The target is an HPr domain-containing protein from Enterocloster: MIKSAFSASDNQTLYRNQMKLLIQTGCKYSCRVTVDLAGRRFNAKSMMHIGDIKAGDRFELLFDGEDEIRALEEYSRVLETD

The starting antibody Fv, with chains H: and L: each numbered sequentially (target residues take no prefix), is: VH: QVQLQESGPGLVKPSETLSLTCTVSGFSVSDGLWHWVRQAPGKGLEWLGVIYLGEITFYNTPFTSRLTISVDTSKNQFSLKLSSVTAADTAVYYCARYDSEGLDHWGQGTLVTVSS VL: EIVLTQSPDFQSVTPKEKVTITCRASQSVGSDLHWYQQKPDQSPKLLIKHASQSLSGIPSRFSGSGSGTDFTLTINSLEAEDAATYYCQQDKTNVLTFGQGTKLEIK

Computed backbone of the complex, before any changes:
Amino acid sequence: MIKSAFSASDNQTLYRNQMKLLIQTGCKYSCRVTVDLAGRRFNAKSMMHIGDIKAGDRFELLFDGEDEIRALEEYSRVLETD
Amino acid sequence: QVQLQESGPGLVKPSETLSLTCTVSGFSVSDGLWHWVRQAPGKGLEWLGVIYLGEITFYNTPFTSRLTISVDTSKNQFSLKLSSVTAADTAVYYCARYDSEGLDHWGQGTLVTVSS
Amino acid sequence: EIVLTQSPDFQSVTPKEKVTITCRASQSVGSDLHWYQQKPDQSPKLLIKHASQSLSGIPSRFSGSGSGTDFTLTINSLEAEDAATYYCQQDKTNVLTFGQGTKLEIK
Repeated sequence: MIKSAFSASDNQTLYRNQMKLLIQTGCKYSCRVTVDLAGRRFNAKSMMHIGDIKAGDRFELLFDGEDEIRALEEYSRVLETD
Repeated sequence: QVQLQESGPGLVKPSETLSLTCTVSGFSVSDGLWHWVRQAPGKGLEWLGVIYLGEITFYNTPFTSRLTISVDTSKNQFSLKLSSVTAADTAVYYCARYDSEGLDHWGQGTLVTVSS
Repeated sequence: EIVLTQSPDFQSVTPKEKVTITCRASQSVGSDLHWYQQKPDQSPKLLIKHASQSLSGIPSRFSGSGSGTDFTLTINSLEAEDAATYYCQQDKTNVLTFGQGTKLEIK
């Protein structure tokens, strides 16, 4: 299991794109992907709970499974806004 | 203030497609989670499906082959299409918004009767 | 699918009584359970979010408790306007489900 920290953009257009990519990227990987949002944990592949991440929030992603390293690398790339 | 209002035909013939529109004001339909819920006369609430960020959908299992939820951003609306209807689809249909706090905004509901 | 079972289905109640409604989930939903009030001919209204969190504009007599599979909605001193049908709802998964409802009527 590996983890990394991420930020949701303050810019609404970038934020919306990040949330779409968060869900869509999870669909490519079999590993478990968990969001940790201020101590509360939920499945990153669940769209009901992804909406709990607001623009400007900090959160962590936890990856656990065979493809966890590839998943981390892609999430790091697609969620970067700079 | 976020407001939702359902519109569409109140009568639909069996085997045809039920089509409803929810007009959203006070918030962009391109953001957030937009739901359809129905209630048959004298019965409980039944969740139909959701659209997130205008693209990503989940449907309740019995409806996966018949239900389509879509967004029209130019009119700030989201829509329901339910194909091949029967009398069992007669219900009040609600549109609703989810914002991390449950389904916190609901339309007033519209009755759709499926009858010959 | 997560099935939510409410108890009782119906209750005739007297004003000022304490009323308890239960909701049991077929599998754990953590705290991802919400309560709604629906008065006749009206849309549902969110009462309690995340099992026990209160909402602005909801009277303090309404409270929620529980986690996992067993949840309770309590009305500590019933008012006549509380006559309604009450629903629990889970969103632990991407397929939302509602309980069958509990109807409260005033004696």

All structures and binding effects here come from computation rather than measurement.

True or false: a mutant with H:S100R and L:T93E binds about as well as the starting design? False; it is predicted to bind better and becomes the reference, the design that further substitutions build on. In CDR-H3, serine grazes Asp52 and Lys54, while arginine grazes Arg40 and Asp52. In CDR-L3, glutamate keeps threonine's faint contact with Met48 and also brushes Asn43 and Ser46. H:Leu53 gains a backbone hydrogen bond to Arg16. These modest changes single out neither substitution.

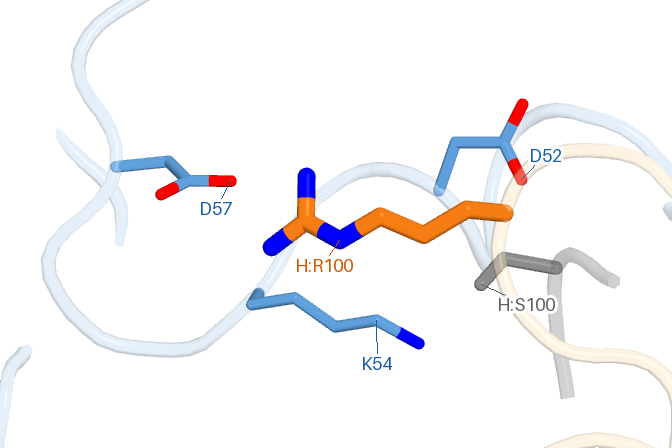
H:S100R is shown with the old side chain in gray, the new in orange, and target Asp52, Lys54 and Asp57 in blue. In every panel, a dashed line is a polar contact in that particular model; the text follows the consensus of the predictions, so the two can differ.

What binding outcome is expected for H:L53Y? Binding is likely much impaired, so the reference stands. This CDR-H2 leucine lies against the helical residues Arg16 and Lys20, and the mutant cannot be placed reliably. The larger ring may not fit against the helix.

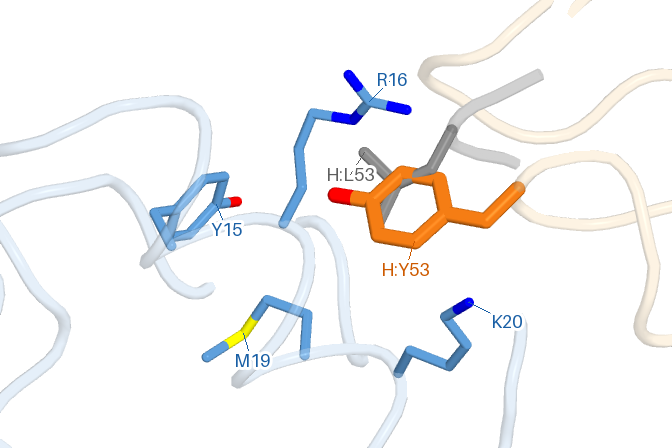
H:L53Y is shown near target Tyr15, Arg16, Met19 and Lys20.

Is H:Y52M expected to enhance or reduce affinity? It is expected to reduce it sharply and is discarded. The CDR-H2 tyrosine covers a nonpolar patch of Ile23, Met47, Ile50 and Gly51. Methionine yields no trustworthy complex, suggesting that a flexible hydrophobic chain cannot replace the broad ring.

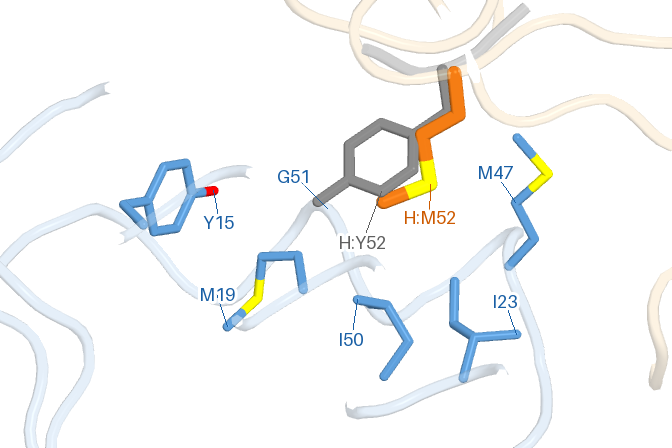
H:Y52M is shown near target Ile23, Met47, Ile50 and Gly51.

Is H:I56F with H:Y98K an upgrade? Yes, a large predicted upgrade, and both enter the reference. In CDR-H2, phenylalanine keeps isoleucine's contacts with Lys20 and Met47 and extends to Ile23 and Gln24. In CDR-H3, lysine rests on Met48 as tyrosine does, but adds a hydrogen bond to its backbone and a salt bridge with Asp52. L:Glu93 and L:Asn94 gain hydrogen bonds to Asn43 and Ser46 respectively, while H:Ser30 and H:Leu53 lose backbone bonds to Arg16. Wider packing and charge pairing may both help, but their shares are unknown.

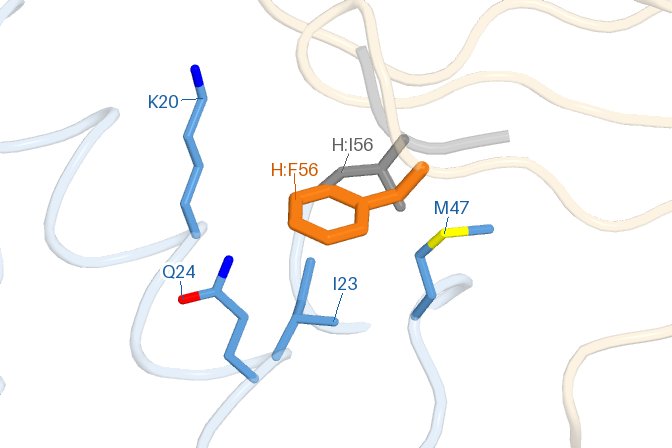
H:I56F is shown near target Lys20, Ile23, Gln24 and Met47.

With L:D91S, does the binder become less sticky toward the target? Yes, it is predicted to be less sticky, so aspartate stays. Either residue at this CDR-L3 position makes a backbone hydrogen bond to His49, but the mutant loses the bond between L:Glu93 and Asn43. The cost may therefore be indirect.

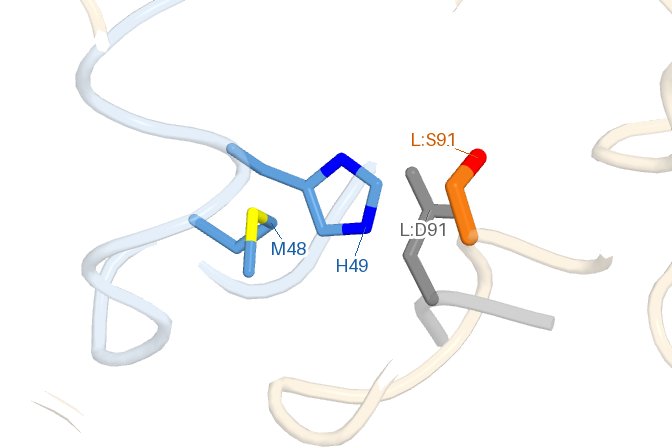
L:D91S is shown near target Met48 and His49.

Does H:L53Y, made on the current reference, give a weaker binder? Yes, far weaker in the prediction, and leucine is retained. Its packing against Arg16, Met19 and Lys20 gives way to an uncertain binding arrangement. Tyrosine apparently fits poorly in both backgrounds.

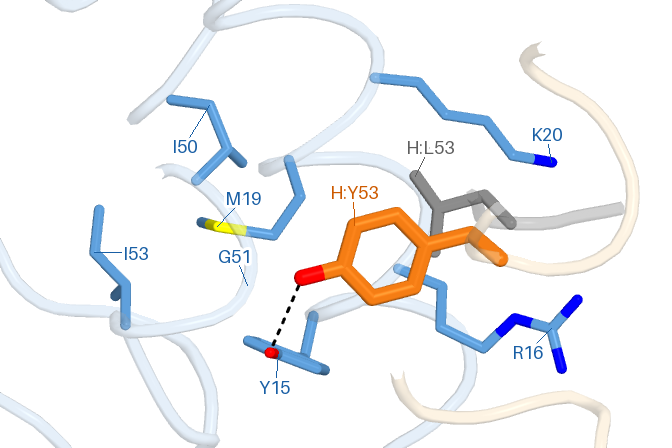
H:L53Y is shown with target residues including Arg16, Met19, Lys20 and Ile50.

True or false: the H:Y52K mutant and the reference bind about equally? False; the mutant is predicted to bind far worse and is dropped. No dependable structure emerges, but putting a charge where tyrosine meets Ile23, Met47 and Ile50 is probably costly.

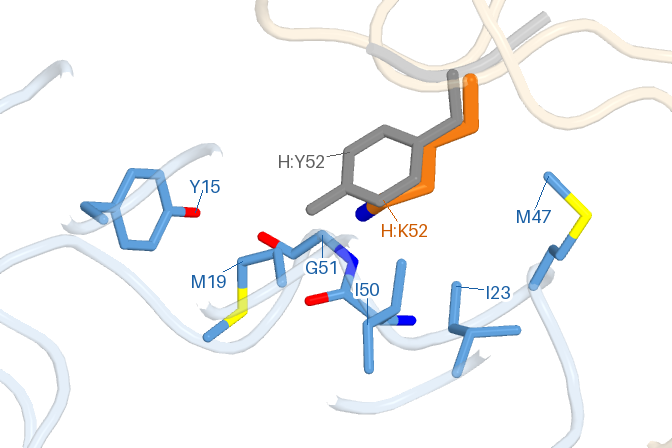
H:Y52K is shown near target Ile23, Met47, Ile50 and Gly51.

How is H:F56G expected to compare with the reference? Binding is likely severely impaired, so phenylalanine stays. Glycine removes the side chain spanning Lys20, Ile23, Gln24 and Met47 and may also loosen the loop. The mutant's own contacts cannot be assigned with confidence.

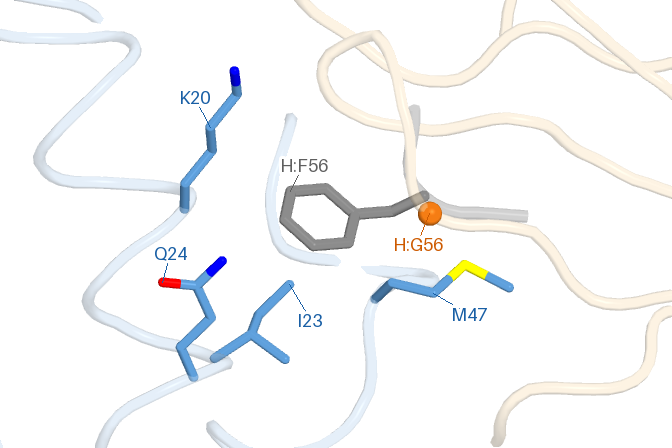
H:F56G is shown near target Lys20, Ile23, Gln24 and Met47.

Should H:Y52H enhance or reduce affinity? It is expected to reduce it and is not kept. Histidine still meets Met47 and Ile50 but loses tyrosine's contacts with Ile23 and Gly51. A smaller, more polar ring seems to do only part of the job.

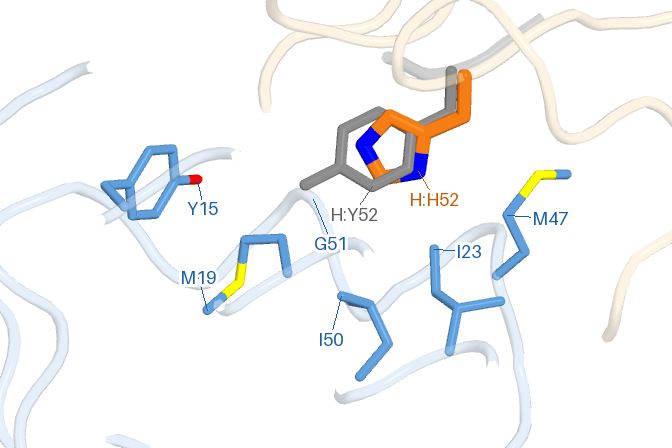
H:Y52H is shown near target Ile23, Met47, Ile50 and Gly51.

Is H:Y52I with L:H50W an upgrade? No, it is a steep predicted downgrade, and neither is adopted. The reference has H:Tyr52 on the nonpolar patch and L:His50, in CDR-L2, against Arg40; the mutant has no convincing placement. Losing tyrosine could suffice to explain this, so tryptophan's effect remains unknown.

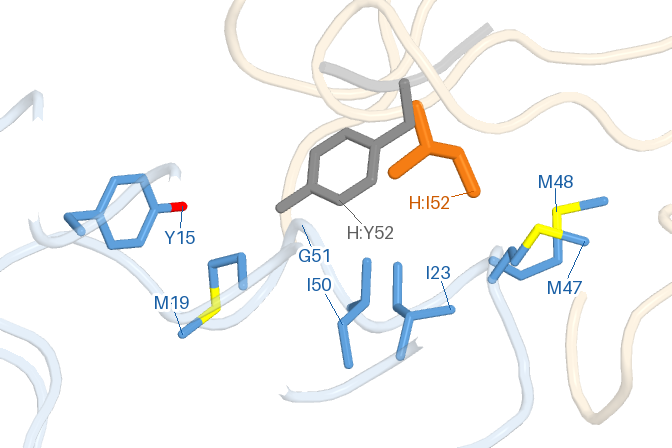
H:Y52I is shown with target residues including Ile23, Met47, Met48 and Ile50.

Does H:D31G leave the binder less sticky? Yes, its modelled binding is weaker, and the reference holds. The CDR-H1 aspartate forms a hydrogen bond with Gln12 and a salt bridge with Arg16, whereas glycine only skims Arg16. The missing carboxylate probably accounts for the loss.

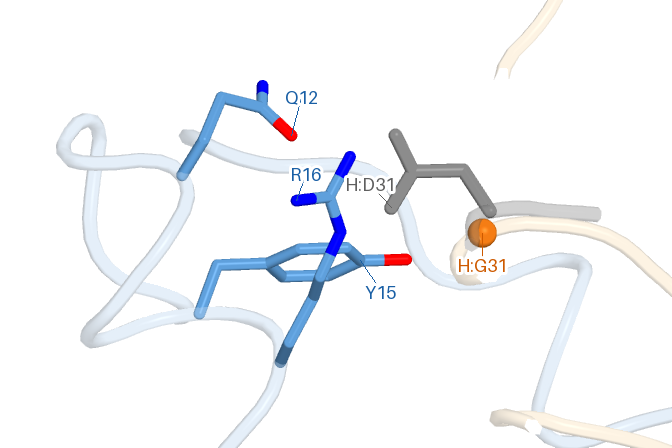
H:D31G is shown near target Gln12, Tyr15 and Arg16.

Does H:L33W make this a weaker binder? Yes, it is predicted to be much weaker and is set aside. Tryptophan preserves this CDR-H1 leucine's packing with Met48 and Gly51 and adds a hydrogen bond to the Met47 backbone, while H:Ser30 regains its bond to Arg16. However, H:Tyr52 loses Gly51, H:Phe56 loses Met47, and H:Lys98 loses its salt bridge with Asp52. The bulky ring appears to displace useful neighbours.

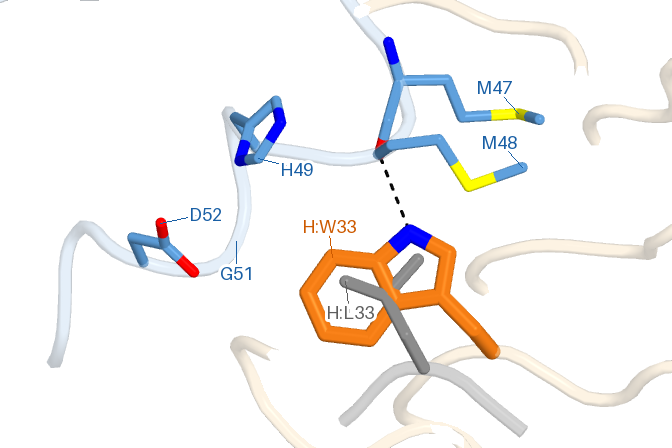
H:L33W is shown with target residues including Met47, Met48, Gly51 and Asp52.

True or false: H:G32S leaves binding about the same? False; predicted binding improves, and this mutant becomes the reference. The CDR-H1 glycine has no consistent target contact, and serine only just reaches Lys54. The contacts do not explain the gain, though serine might steady the loop.

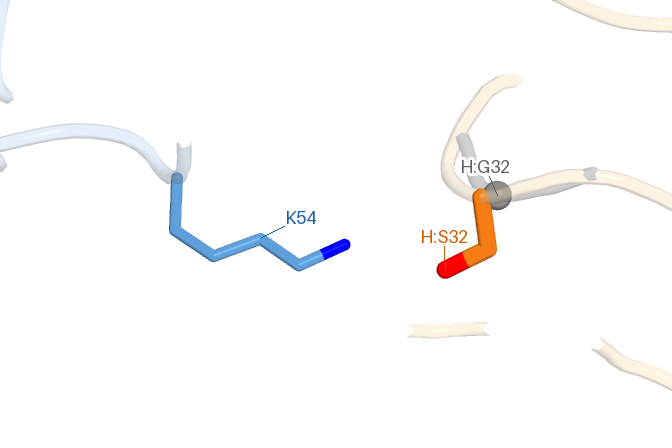
H:G32S is shown near target Lys54.

What outcome is expected for H:F56S with H:R100Y? Binding is likely greatly impaired, and both are rejected. Serine reduces phenylalanine's broad packing to a glancing contact with Met47. Tyrosine lies against Asp52 and Lys54 but lacks the hydrogen bond to the Asp52 backbone and the salt bridge with Asp57 that arginine makes in this reference. Elsewhere, packing around Met47 and Met48 shifts, and polar links to Gln12 and Arg40 disappear. Either substitution, or both, could be responsible.

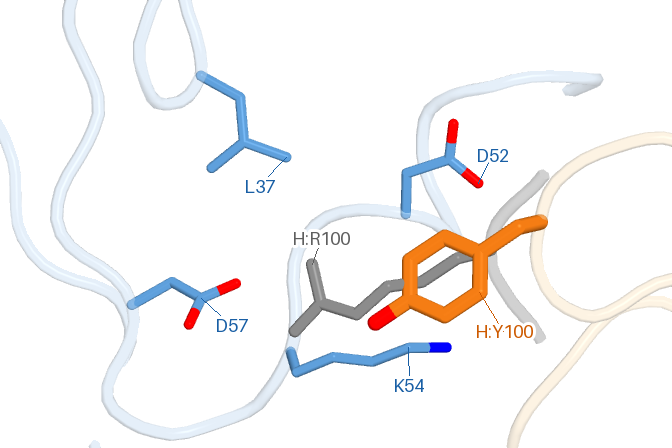
H:R100Y is shown near target Leu37, Asp52, Lys54 and Asp57.

Is H:V50F expected to enhance or reduce affinity? It is expected to enhance it and joins the reference. Valine at this CDR-H2 position hardly reaches Met47 and Met48, whereas phenylalanine presses against both, plausibly filling spare room beside the pliable methionines. H:Lys98 also gains a hydrogen bond to His49, L:Asp91 gains packing with Met48, and L:Asn94 adds a backbone bond to Ser46.

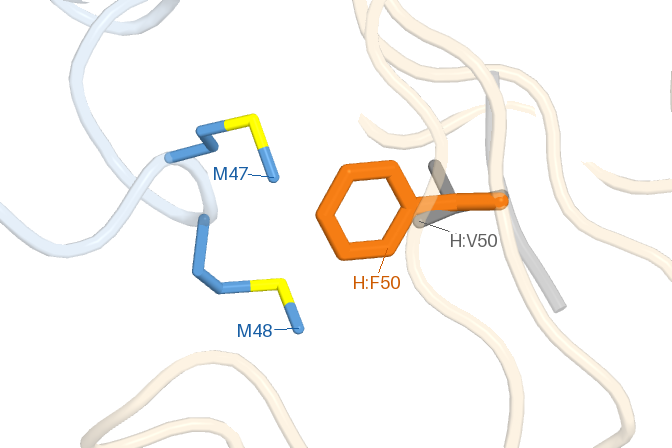
H:V50F is shown near target Met47 and Met48.

Is H:K98H with H:E101S an upgrade? No, this CDR-H3 pair is a major predicted downgrade and is not kept. Histidine retains packing with Met48 but loses lysine's hydrogen bonds to Met48 and His49 and its salt bridge with Asp52. Serine gives up glutamate's salt bridge with Arg40, leaving only faint contacts. Losing two charge pairs probably outweighs a new hydrogen bond from L:His50 to Arg40, though the substitutions cannot be judged separately.

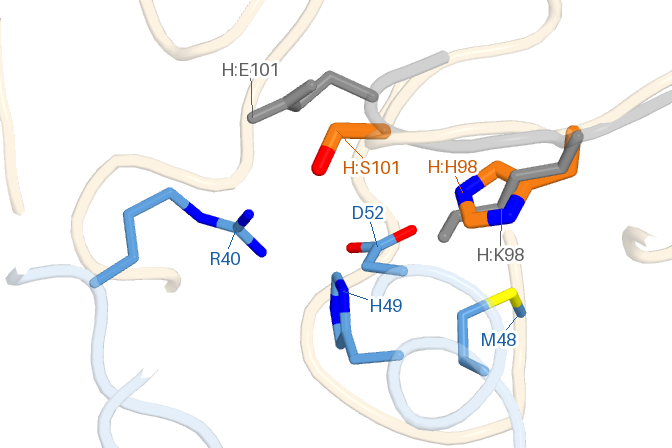
H:K98H and H:E101S are shown near target Arg40, Met48, His49 and Asp52.

With H:D99Q and L:N94W, does the binder become less sticky? Yes, it is computed to be less sticky, leaving the reference unchanged. In CDR-H3, glutamine keeps the backbone hydrogen bond to Lys54 but trades aspartate's salt bridge for packing. In CDR-L3, tryptophan leans on Lys45 and Ser46, without asparagine's hydrogen bonds to Ser46 and the backbones of Met47 and Met48. The added contacts seem not to repay these polar losses, but neither substitution is tested alone.

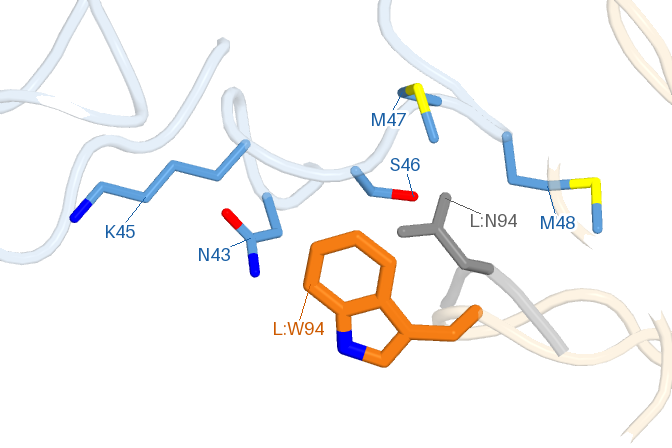
L:N94W is shown with target residues including Lys45, Ser46, Met47 and Met48.

The best design overall carries H:G32S, H:V50F, H:I56F, H:Y98K, H:S100R and L:T93E. It has a confidently modelled interface and is predicted to bind far better than the start: VH: QVQLQESGPGLVKPSETLSLTCTVSGFSVSDSLWHWVRQAPGKGLEWLGFIYLGEFTFYNTPFTSRLTISVDTSKNQFSLKLSSVTAADTAVYYCARKDREGLDHWGQGTLVTVSS VL: EIVLTQSPDFQSVTPKEKVTITCRASQSVGSDLHWYQQKPDQSPKLLIKHASQSLSGIPSRFSGSGSGTDFTLTINSLEAEDAATYYCQQDKENVLTFGQGTKLEIK

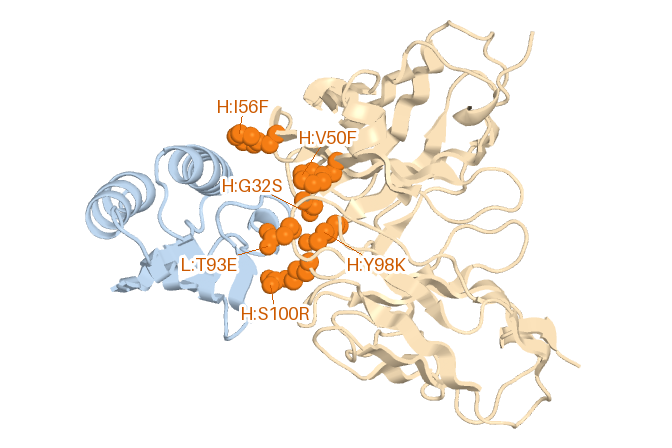
The final complex shows the target in pale blue, the binder in pale orange, and side chains that differ from the start as orange spheres.

For this target, the predictions favor an aromatic core of H:Phe50, H:Tyr52 and H:Phe56 over Ile23, Met47, Met48 and Ile50, flanked by the moderately sized H:Leu33 and H:Leu53. Around it they favor complementary charges: H:Asp31 with Arg16, H:Glu55 with Lys20, H:Lys98 with Asp52, H:Asp99 with Lys54, and H:Glu101 with Arg40. The preferred design also has a small polar residue in H:Ser32 and hydrogen bonds from H:Arg100, L:Asp91, L:Glu93 and L:Asn94, although many of these polar positions are never varied alone. The predictions argue against replacing H:Tyr52, shrinking H:Phe56, putting bulky rings in place of H:Leu33 or H:Leu53, and giving up salt bridges for neutral contacts.